Minibinder variants against a Streptomyces NLP/P60 family protein

A tyrosine near the end of a target helix marked one edge of the site, its ring lying among side chains from two binder helices and the loop between them. The target was an NLP/P60 family protein from Streptomyces, and its partner was a 65-residue minibinder. Every structure and every change in binding came from computation, not measurement.

Target sequence: MRSSAGAVGPMQFLPSTFKAYAHPVPPGGKNPPTPWDPVDAVHAAARLLCANGARNGKNLRRAIWHYNHSDAYVTQVLTIADRYAAAAPAPTGAAVKAVAFARAQLGTPYVWGGDGPAEGGFDCSGLTQAAYNAAGIPIPRVAQAQYDRGPRLPKGAQLASGDLLFFGTSPRDITHVSLYTGHGQTIDAPRPGAVVREGPANTDAPSFQGATRPAVPGGGVR

Starting binder: MLIEADKERLRRFYPGVDADDIARKFRPVFEAAPGPSRELRIAIFATIDKFAESEGRQARRRARQ

Predicted complex (target, then binder):
């Protein structure tokens, strides 16, 4: 379907729409920016998406729909963008150590209040605390305090191996934490009667309250 | 960088497209922004698919002429 309104470039921007979102010129963009340049077009599209949906935090599908009024298009774009995110930034040495510790605990029983082998196992935040203690980064004992300590990632940030994922009914009612190991997967101590296990990250769940990155480069602040 | 699975998807959804050419054209986007935000990742793939739709349509029109 061709636009009769004179849309141009890879994103098929109207000239007025591109002008509204063309600045600041991104690294690798043209001077002046042009809708025919892929770098300029992609960054203008990102700004348009933010203006249409990211401010509300919940209208992402609607923002994408404005580009191509097709639910199939929206689903494809989101699926690919999220799979591309699974090729996450390289983890820090501390994140590598924390994940290695957690992986060594696979099969260990869940124990309410458990801090490790001396108590027969772990609870959810006991496992994450032990993993980060092994990495030389002390974090608080209970999940709520781990969440509050941060550093919390912005909504939509690319997850990296070593990130902590938090679940609950609200930011003030955190009831579970898991350790992200990359590729949409986590290790956690899930509940009484279970063992430390691998599982999906579940970041689409309504209970997901966000992530923290204790292993930030140059910023080993608790 | 577009992986082979992404190129195969483009060929399936937009018959006639030269997916390797699209990957070359958009390579600077990935090089300029290693580890892009979610919004930028969405914008990248939204733009790629829109371009692929247009290129595939033009390729099919040429094949008929």
């Amino acid at each position: 379907m061709r636009s009769s309104a004179g849309a141009v470039g890879p994103m098929q921007f109207l000239p007025s729409t591109f002008k509204a979102y063309a600045h600041p010129v991104p690294p690798g963009g043209k001077n002046p920016p042009t809708p025919w340049d892929p770098v300029d077009a992609v960054h203008a599209a990102a700004r348009l998406l933010c203006a249409n949906g990211a401010r509300n935090g919940k209208n992402l599908r609607r923002a994408i729909w404005h580009y191509n009024h097709s639910d199939a298009y929206v689903t494809q774009v989101l699926t690919i963008a999220d799979r591309y995110a699974a090729a996450a930034p390289a983890p820090t040495g501390a994140a590598v150590k924390a994940v290695a510790f957690a992986r060594a605990q696979l099969g260990t029983p869940y124990v309410w209040g458990g801090d490790g082998p001396a108590e027969g196992g772990f609870d959810c935040s006991g496992l994450t605390q032990a993993a980060y203690n092994a990495a030389g980064i002390p974090i608080p004992r209970v999940a709520q305090a781990q969440y509050d300590r941060g550093p919390r990632l912005p909504k939509g940030a690319q997850l990296a191996s070593g990130d902590l994922l938090f679940f609950g009914t609200s930011p003030r009612d955190i009831t579970h934490v898991s350790l992200y190991t990359g590729h949409g997967q986590t290790i956690d101590a899930p509940r009484p009667g279970a063992v430390v296990r691998e599982g999906p990250a579940n970041t689409d769940a309504p209970s997901f309250q966000g992530a923290t990155r204790p292993a930030v480069p140059g910023g080993g602040v608790r | 960088m577009l992986i082979e699975a992404d190129k195969e998807r483009l060929r399936r959804f937009y018959p006639g497209v030269d997916a390797d050419d699209i990957a070359r054209k958009f390579r600077p986007v990935f090089e300029a922004a290693p580890g892009p935000s979610r919004e930028l990742r969405i914008a990248i793939f939204a733009t790629i698919d829109k371009f692929a739709e247009s290129e595939g349509r033009q390729a099919r029109r040429r094949a008929r002429q």

The binder's third helix ran along a largely hydrophobic surface that included target Met11, Val42, Leu49 and Val77. Its second helix met target Pro38, Val42 and that tyrosine, Tyr84, while its first reached target Ile80 and Arg83. Each design was built on and compared with the template, meaning the best sequence so far.

With p.Ala43Leu, the modelled complex seemed more loosely bound. Binder Ala43, in the third helix, had rested against target Ala45 and Ala46, whereas the leucine variant could not be placed reliably. Alanines facing each other let helices approach closely, so the larger side chain probably lacked room. The template was unchanged.

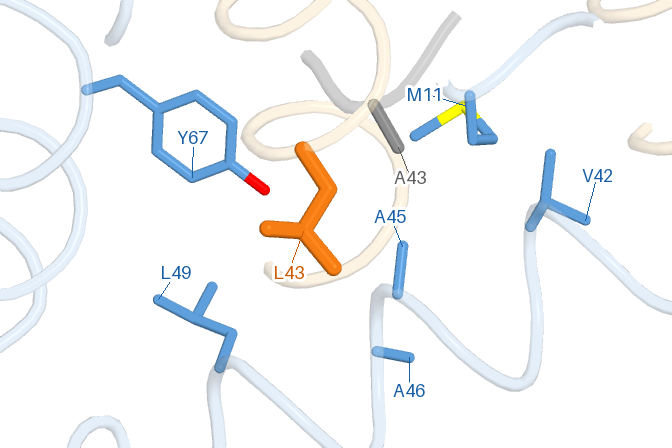
The p.Ala43Leu swap, with the old side chain in gray, the new one in orange and target residues, including Val42, Ala45 and Ala46, in blue. Dashes in these pictures mark polar contacts in a single prediction; the text counts only contacts that most of the models share.

The p.Phe26His swap was predicted to weaken binding. Binder Phe26, in the second helix, had covered target Pro38 and Val42, and no dependable complex emerged with histidine. A smaller, more polar ring was presumably a poorer partner for these nonpolar residues. Phenylalanine stayed.

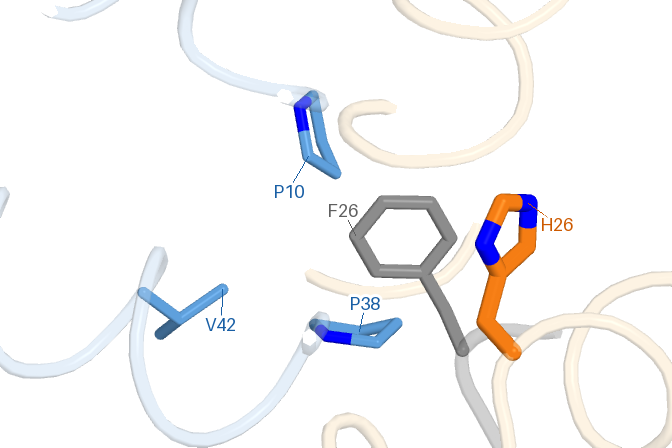
The p.Phe26His variant laid onto the earlier design's pose, near target Pro10, Pro38 and Val42.

Modelling suggested that, upon p.Phe45Tyr, the binder lost affinity for the target. Binder Phe45 had lain against target Ile80, Ala81 and Tyr84, but the variant's placement was uncertain. The added hydroxyl may have crowded this patch or been buried without a partner. The swap was dropped.

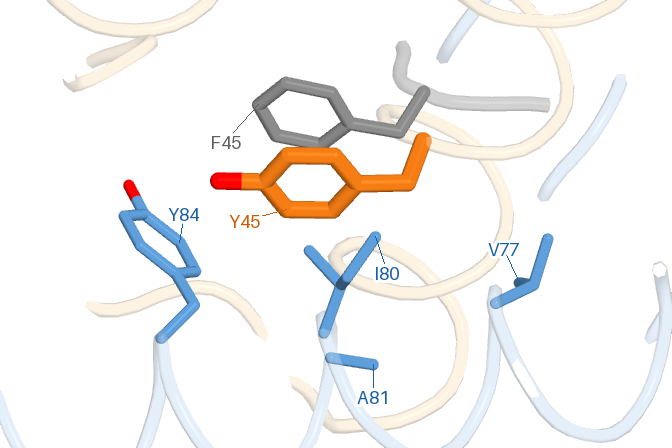
The p.Phe45Tyr swap beside target Val77, Ile80, Ala81 and Tyr84.

The p.Arg38Lys variant was predicted to leave the binder about as able to bind the target. Binder Arg38, early in the third helix, had formed a salt bridge with target Asp82, while lysine leaned on target Leu60 instead. Either the bridge contributed little or the new contact made up for it. The template kept arginine.

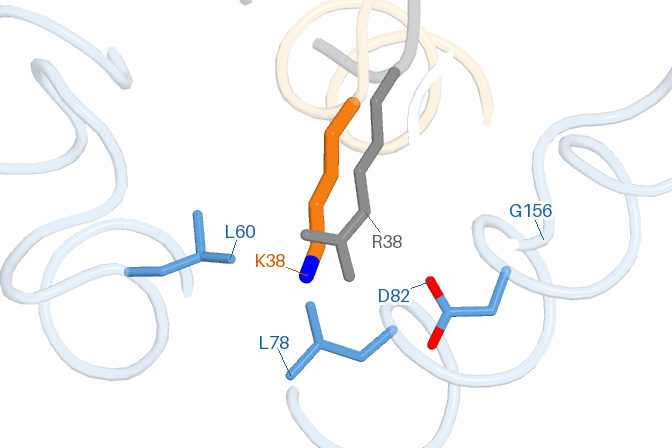
The p.Arg38Lys swap with target Leu60, Leu78 and Asp82.

Once the binder acquired p.Ala46Gly and p.Lys50Gly, the complex was expected to be far less stable. Binder Ala46 had touched target Val77 and made a backbone hydrogen bond to target Tyr73. Binder Lys50 had lain along target Met11 and Gln12 and bonded to the backbone of target Tyr67. No convincing complex remained. The glycines could have both stripped contacts and loosened the third helix, and neither was kept.

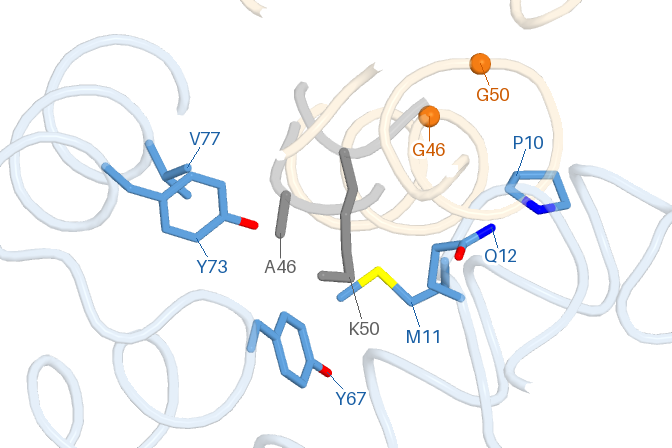
The p.Ala46Gly and p.Lys50Gly variant laid onto the earlier design's pose, with target Met11, Gln12, Tyr67, Tyr73 and Val77.

With p.Arg38Thr and p.Thr47Ile, the predicted association seemed to deteriorate. Binder Arg38 had paired with target Asp82, and binder Thr47 had sat among target Pro10, Met11 and Val42. The variant had no well-defined position on the target. Lost charge or added bulk might have been responsible, but the two could not be separated. Both swaps were discarded.

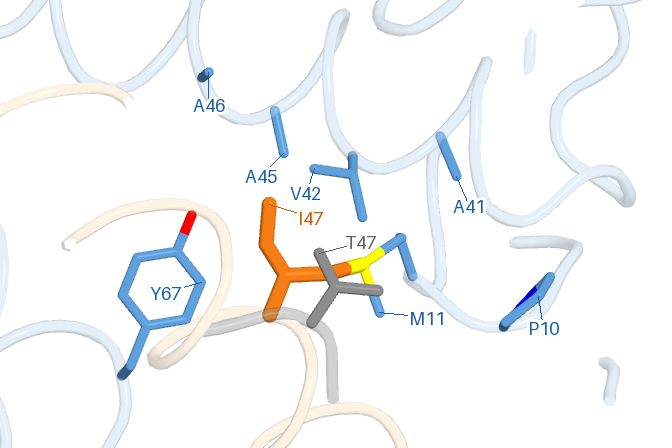
The p.Thr47Ile swap among target Pro10, Met11, Ala41 and Val42.

The p.Thr47Ser swap had essentially no effect on computed binding. Serine retained the contact with target Met11 but gave up those with Pro10 and Val42, suggesting that the threonine methyl group added little in this template. Threonine remained in place.

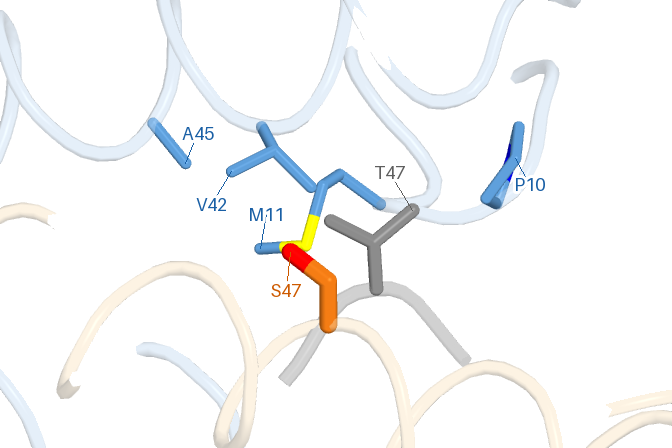
The p.Thr47Ser swap with target Pro10, Met11, Val42 and Ala45.

Upon p.Ile42Met, the binder lost affinity for the target in the model. Binder Ile42, in the third helix, had nestled among target Leu49, Leu60, Ile64 and Leu78, and methionine yielded no trustworthy arrangement. Both residues are hydrophobic, so the pocket probably preferred the compact, branched shape to a longer, flexible one. Isoleucine was retained.

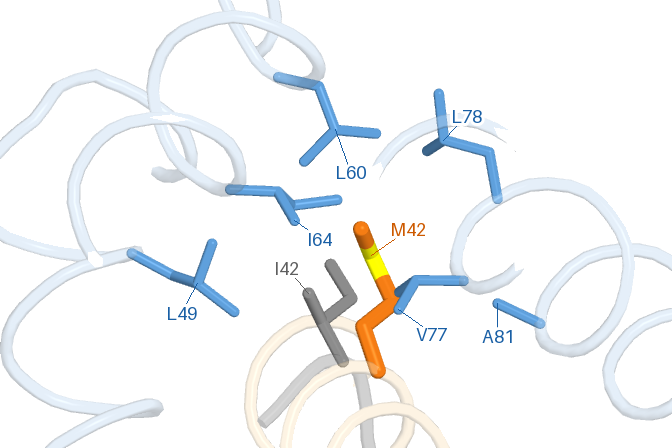
The p.Ile42Met swap among target Leu49, Leu60, Ile64 and Leu78.

The p.Phe30Leu variant was predicted to leave the binder better able to bind the target. Binder Phe30, in the second helix, had pressed against target Tyr84, which leucine only grazed. The binder shifted, bringing its Lys25, Leu40 and Phe51 onto target Pro38, Val42 and Trp36, respectively, while its Phe13, Val29 and Lys50 drew away from target Gln76, Pro38 and Gln12. The smaller side chain may have allowed better seating overall. This design became the template.

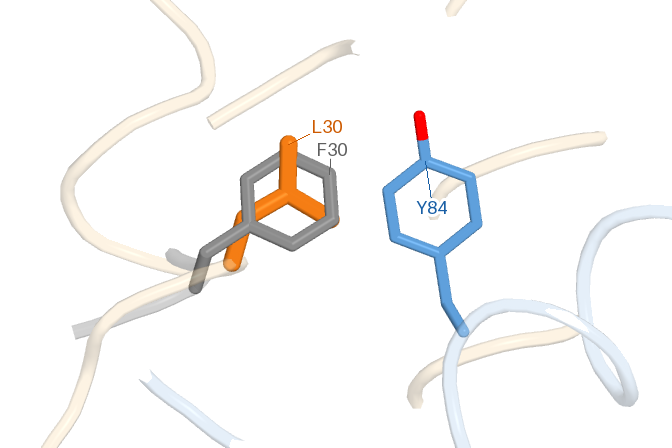
The p.Phe30Leu swap beside target Tyr84, with the old binder laid onto the new pose.

With p.Ala43Tyr and p.Ser54Tyr in the binder, the complex was expected to be much less stable. In the template, binder Ala43 faced target Val42, Ala45 and Ala46, and binder Ser54 touched target Pro10. The variant could not be positioned with any certainty. Crowding at binder position 43 would fit the earlier leucine result, although neither tyrosine was tested alone. Both were dropped.

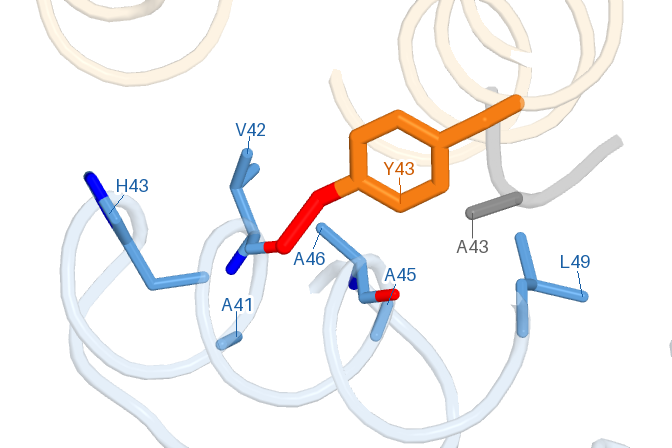
The p.Ala43Tyr swap with target Val42, His43, Ala45 and Ala46.

With p.Ala46Ile, the modelled association seemed to improve. Binder Ala46 had offered a backbone hydrogen bond to target Tyr73, whereas isoleucine reached target Ile64, Tyr67 and Val77, apparently filling hydrophobic space that a methyl group left open. As the binder resettled, its Thr47 met target Ala41 and its Asp49 hydrogen-bonded to target Tyr73. The swap was carried forward.

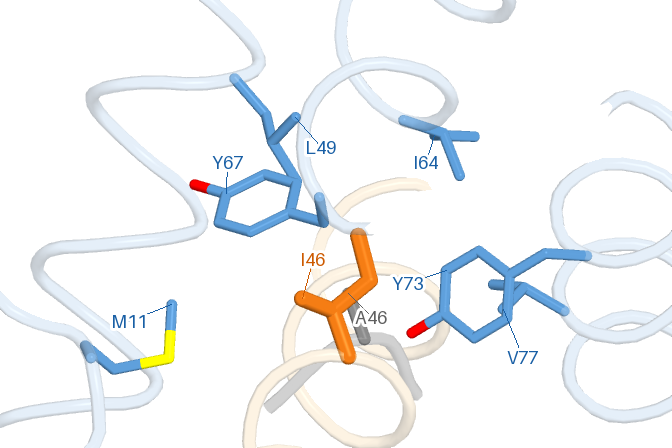
The p.Ala46Ile swap among target Ile64, Tyr67, Tyr73 and Val77.

With p.Pro36Ala and p.Phe45Val, the predicted complex seemed more tightly bound. Binder position 36, in the loop, made no lasting target contact before or after. Binder Val45 kept the contacts with target Ile80, Ala81 and Tyr84 and added Val77. The binder moved so that its Leu30 and Ala33 met target Tyr84 and its Pro34 met target Ala87. Its Ile3 and Asp6 lost hydrogen bonds to that tyrosine, and its Lys25 left target Pro38. Valine may have permitted a closer fit, though a more flexible loop could also have helped. Both swaps entered the template.

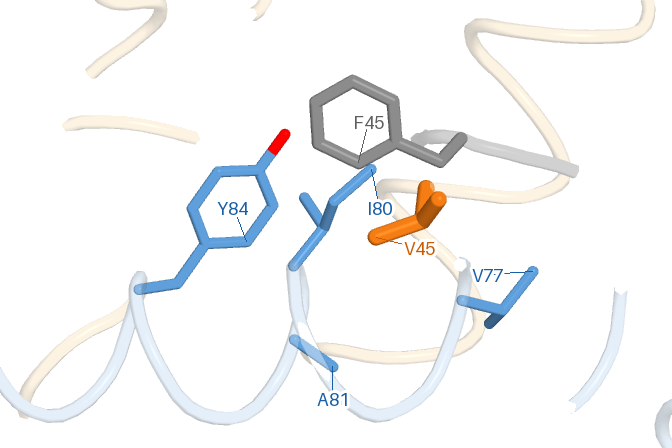
The p.Phe45Val swap beside target Val77, Ile80, Ala81 and Tyr84.

Together, p.Asp6Phe and p.Pro28Arg greatly weakened predicted binding. Binder Asp6, in the first helix, had formed a salt bridge with target Arg83, while phenylalanine lay on target Tyr84 instead. Binder position 28 traded a faint contact with target Val39 for another with target Gly28. The binder shifted, and its Ile3, Arg9 and Phe26 lost their packing against target Arg83, Gln76 and Val42, respectively. Losing the charge pair was a plausible but unisolated cause. The template stood.

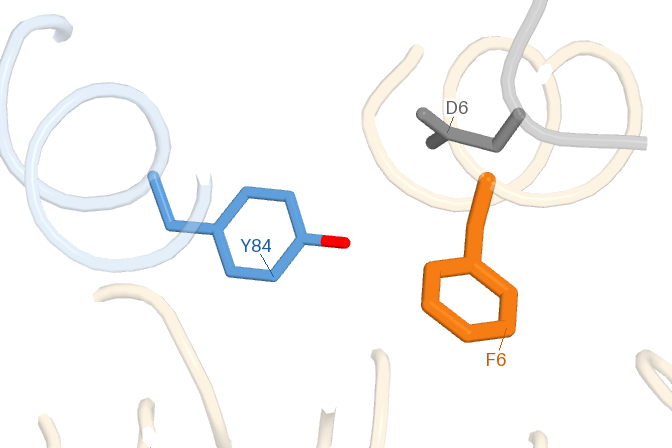
The p.Asp6Phe swap beside target Tyr84, with the old binder laid onto the new pose.

Modelling suggested that, upon p.Ala32Gln, p.Lys50Arg and p.Gln58Arg, the binder roughly retained its affinity. Binder positions 32 and 58 had lacked stable contacts. Now Gln32 hydrogen-bonded to target His43 and the backbone of target Pro27, and Arg58 brushed target Met1. Binder Arg50 stayed against target Met11, bonded to its backbone and reached target Tyr67. The new hydrogen bonds may have merely replaced bonds to water. None of these swaps was kept.

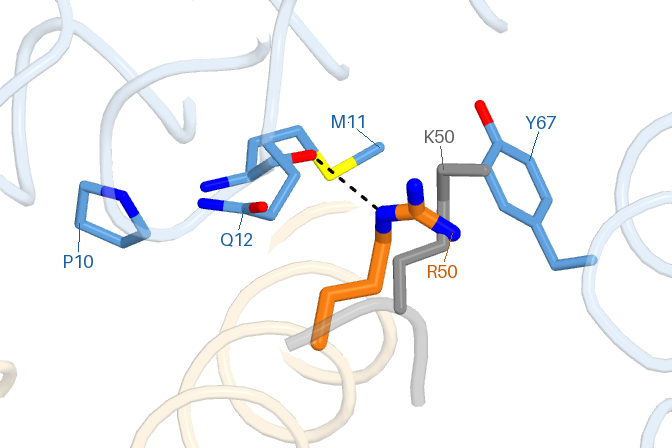
The p.Lys50Arg swap with target Pro10, Met11, Gln12 and Tyr67.

The variant with p.Phe13Leu, p.Gly35Asn and p.Ser54Phe was computed to be better able to bind the target. Binder Ser54, late in the third helix, had no persistent partner in this template, but phenylalanine gathered target Met1, Pro10 and Trp36 around its ring. Binder position 13 still only skimmed target Gln76, and binder Asn35 gained slight contact with target Ala157 and Gln158. The binder shifted, setting its Pro28, Thr47 and Phe51 on target Val39, Ala41 and Trp36, respectively, as its Pro34 left target Ala87. The new aromatic packing was a possible explanation, but no swap was tested separately. All three were carried forward.

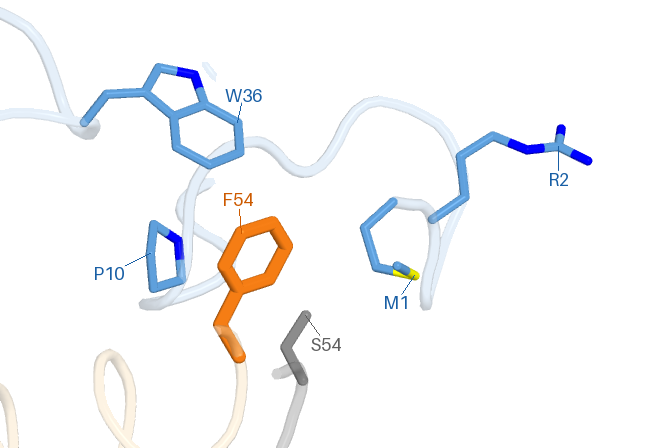
The p.Ser54Phe swap with target Met1, Arg2, Pro10 and Trp36.

Once the binder acquired p.Glu39Gln, the complex was expected to be about as stable as before. Binder Glu39 had rested on target Cys50, whereas glutamine lightly touched target Ala46 and Leu49. Binder Asn35 also gained a hydrogen bond to the backbone of target Ala157. With no salt bridge to the target at stake, the charge was apparently dispensable. The template kept glutamate.

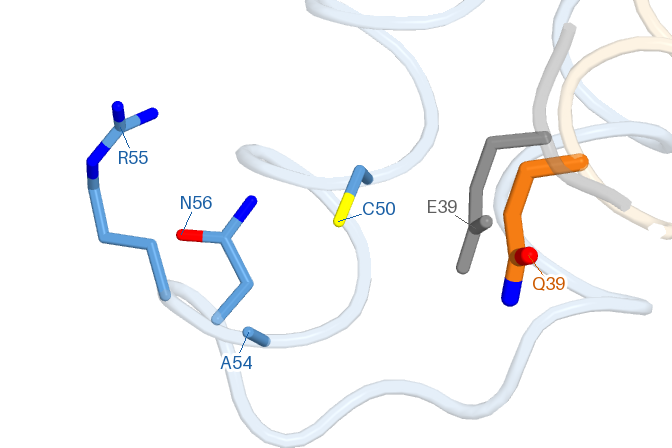
The p.Glu39Gln swap near target Cys50, Ala54, Arg55 and Asn56.

With p.Val29Leu, the predicted association seemed to hold. Binder Val29, in the second helix, had covered target Val39 and Val42, and leucine also reached target Pro38. However, binder Pro28 and Thr47 parted from target Val39 and Ala41, and binder Arg41 lost its hydrogen bond to the backbone of target Ala81. Gains and losses may have cancelled. Valine stayed.

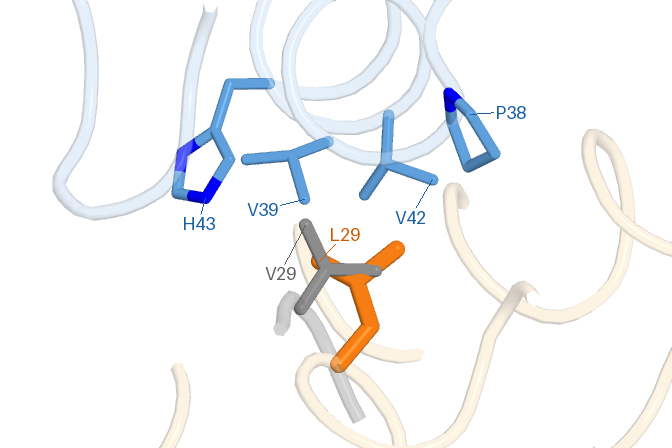
The p.Val29Leu swap beside target Pro38, Val39, Val42 and His43.

With p.Ile42Val, p.Lys50Arg and p.Phe51Tyr, the modelled complex seemed more loosely bound. Binder Val42 remained in its pocket but exchanged target Leu78 for Val77. Binder Arg50 still lay against target Tyr67, without the backbone hydrogen bond or the contact with target Met11. Binder Tyr51 kept target Pro10 and gained Met11 but lost Trp36, Pro38 and Ala41. Binder Pro28 and Ile46 also left target Val39 and Val77. Thinner hydrophobic packing was a likely cause, though no single swap could be blamed. The design was set aside.

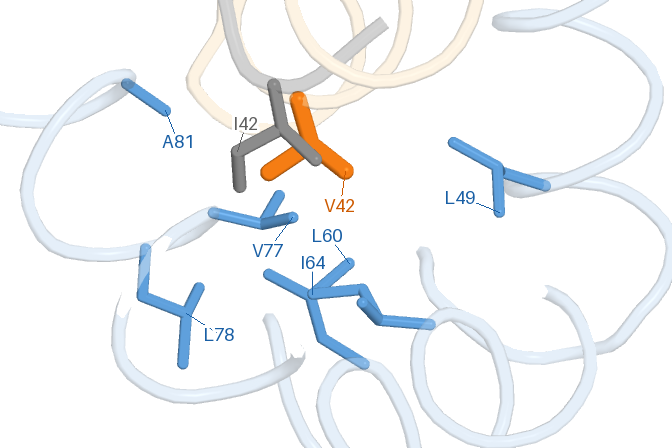
The p.Ile42Val swap among target Leu49, Leu60, Ile64, Val77 and Leu78.

The best design overall carried p.Phe13Leu, p.Phe30Leu, p.Gly35Asn, p.Pro36Ala, p.Phe45Val, p.Ala46Ile and p.Ser54Phe. It was predicted to bind far better than the start, with a confidently modelled interface.

Final binder: MLIEADKERLRRLYPGVDADDIARKFRPVLEAAPNASRELRIAIVITIDKFAEFEGRQARRRARQ

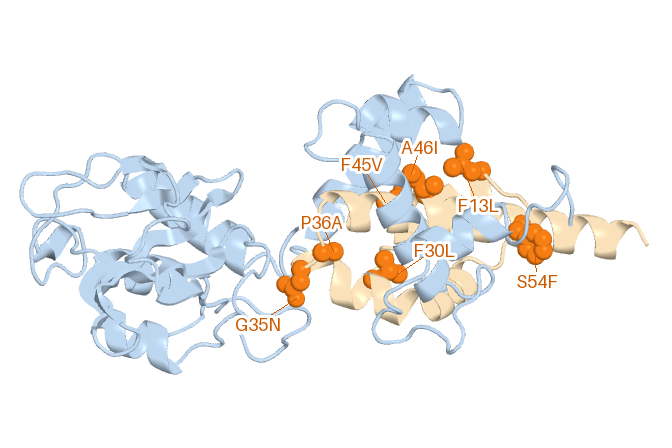
The whole final complex, with the target in pale blue, the binder in pale orange and side chains that differ from the start as orange spheres.

The predictions favored an interface carried by the binder's third helix, with nonpolar side chains sized to each patch. That meant Ile42 in the pocket around target Leu49 and Leu60, a small Ala43 against target Ala45 and Ala46, and Ile46 reaching target Ile64, Tyr67 and Val77. Binder Val45 beside target Ile80, and Phe51 and Phe54 at target Pro10 and Trp36, were also favored, though only on evidence from combined swaps. In the second helix, the models preferred Phe26 over target Pro38 and Val42, and Leu30 beside target Tyr84. The salt bridge from binder Asp6 to target Arg83 appeared worth keeping.

Conservative swaps at binder positions 29, 38, 39 and 47 made little predicted difference. The predictions disfavored bulk at binder position 43, histidine at 26, methionine at 42, tyrosine at 45, and paired glycines at 46 and 50.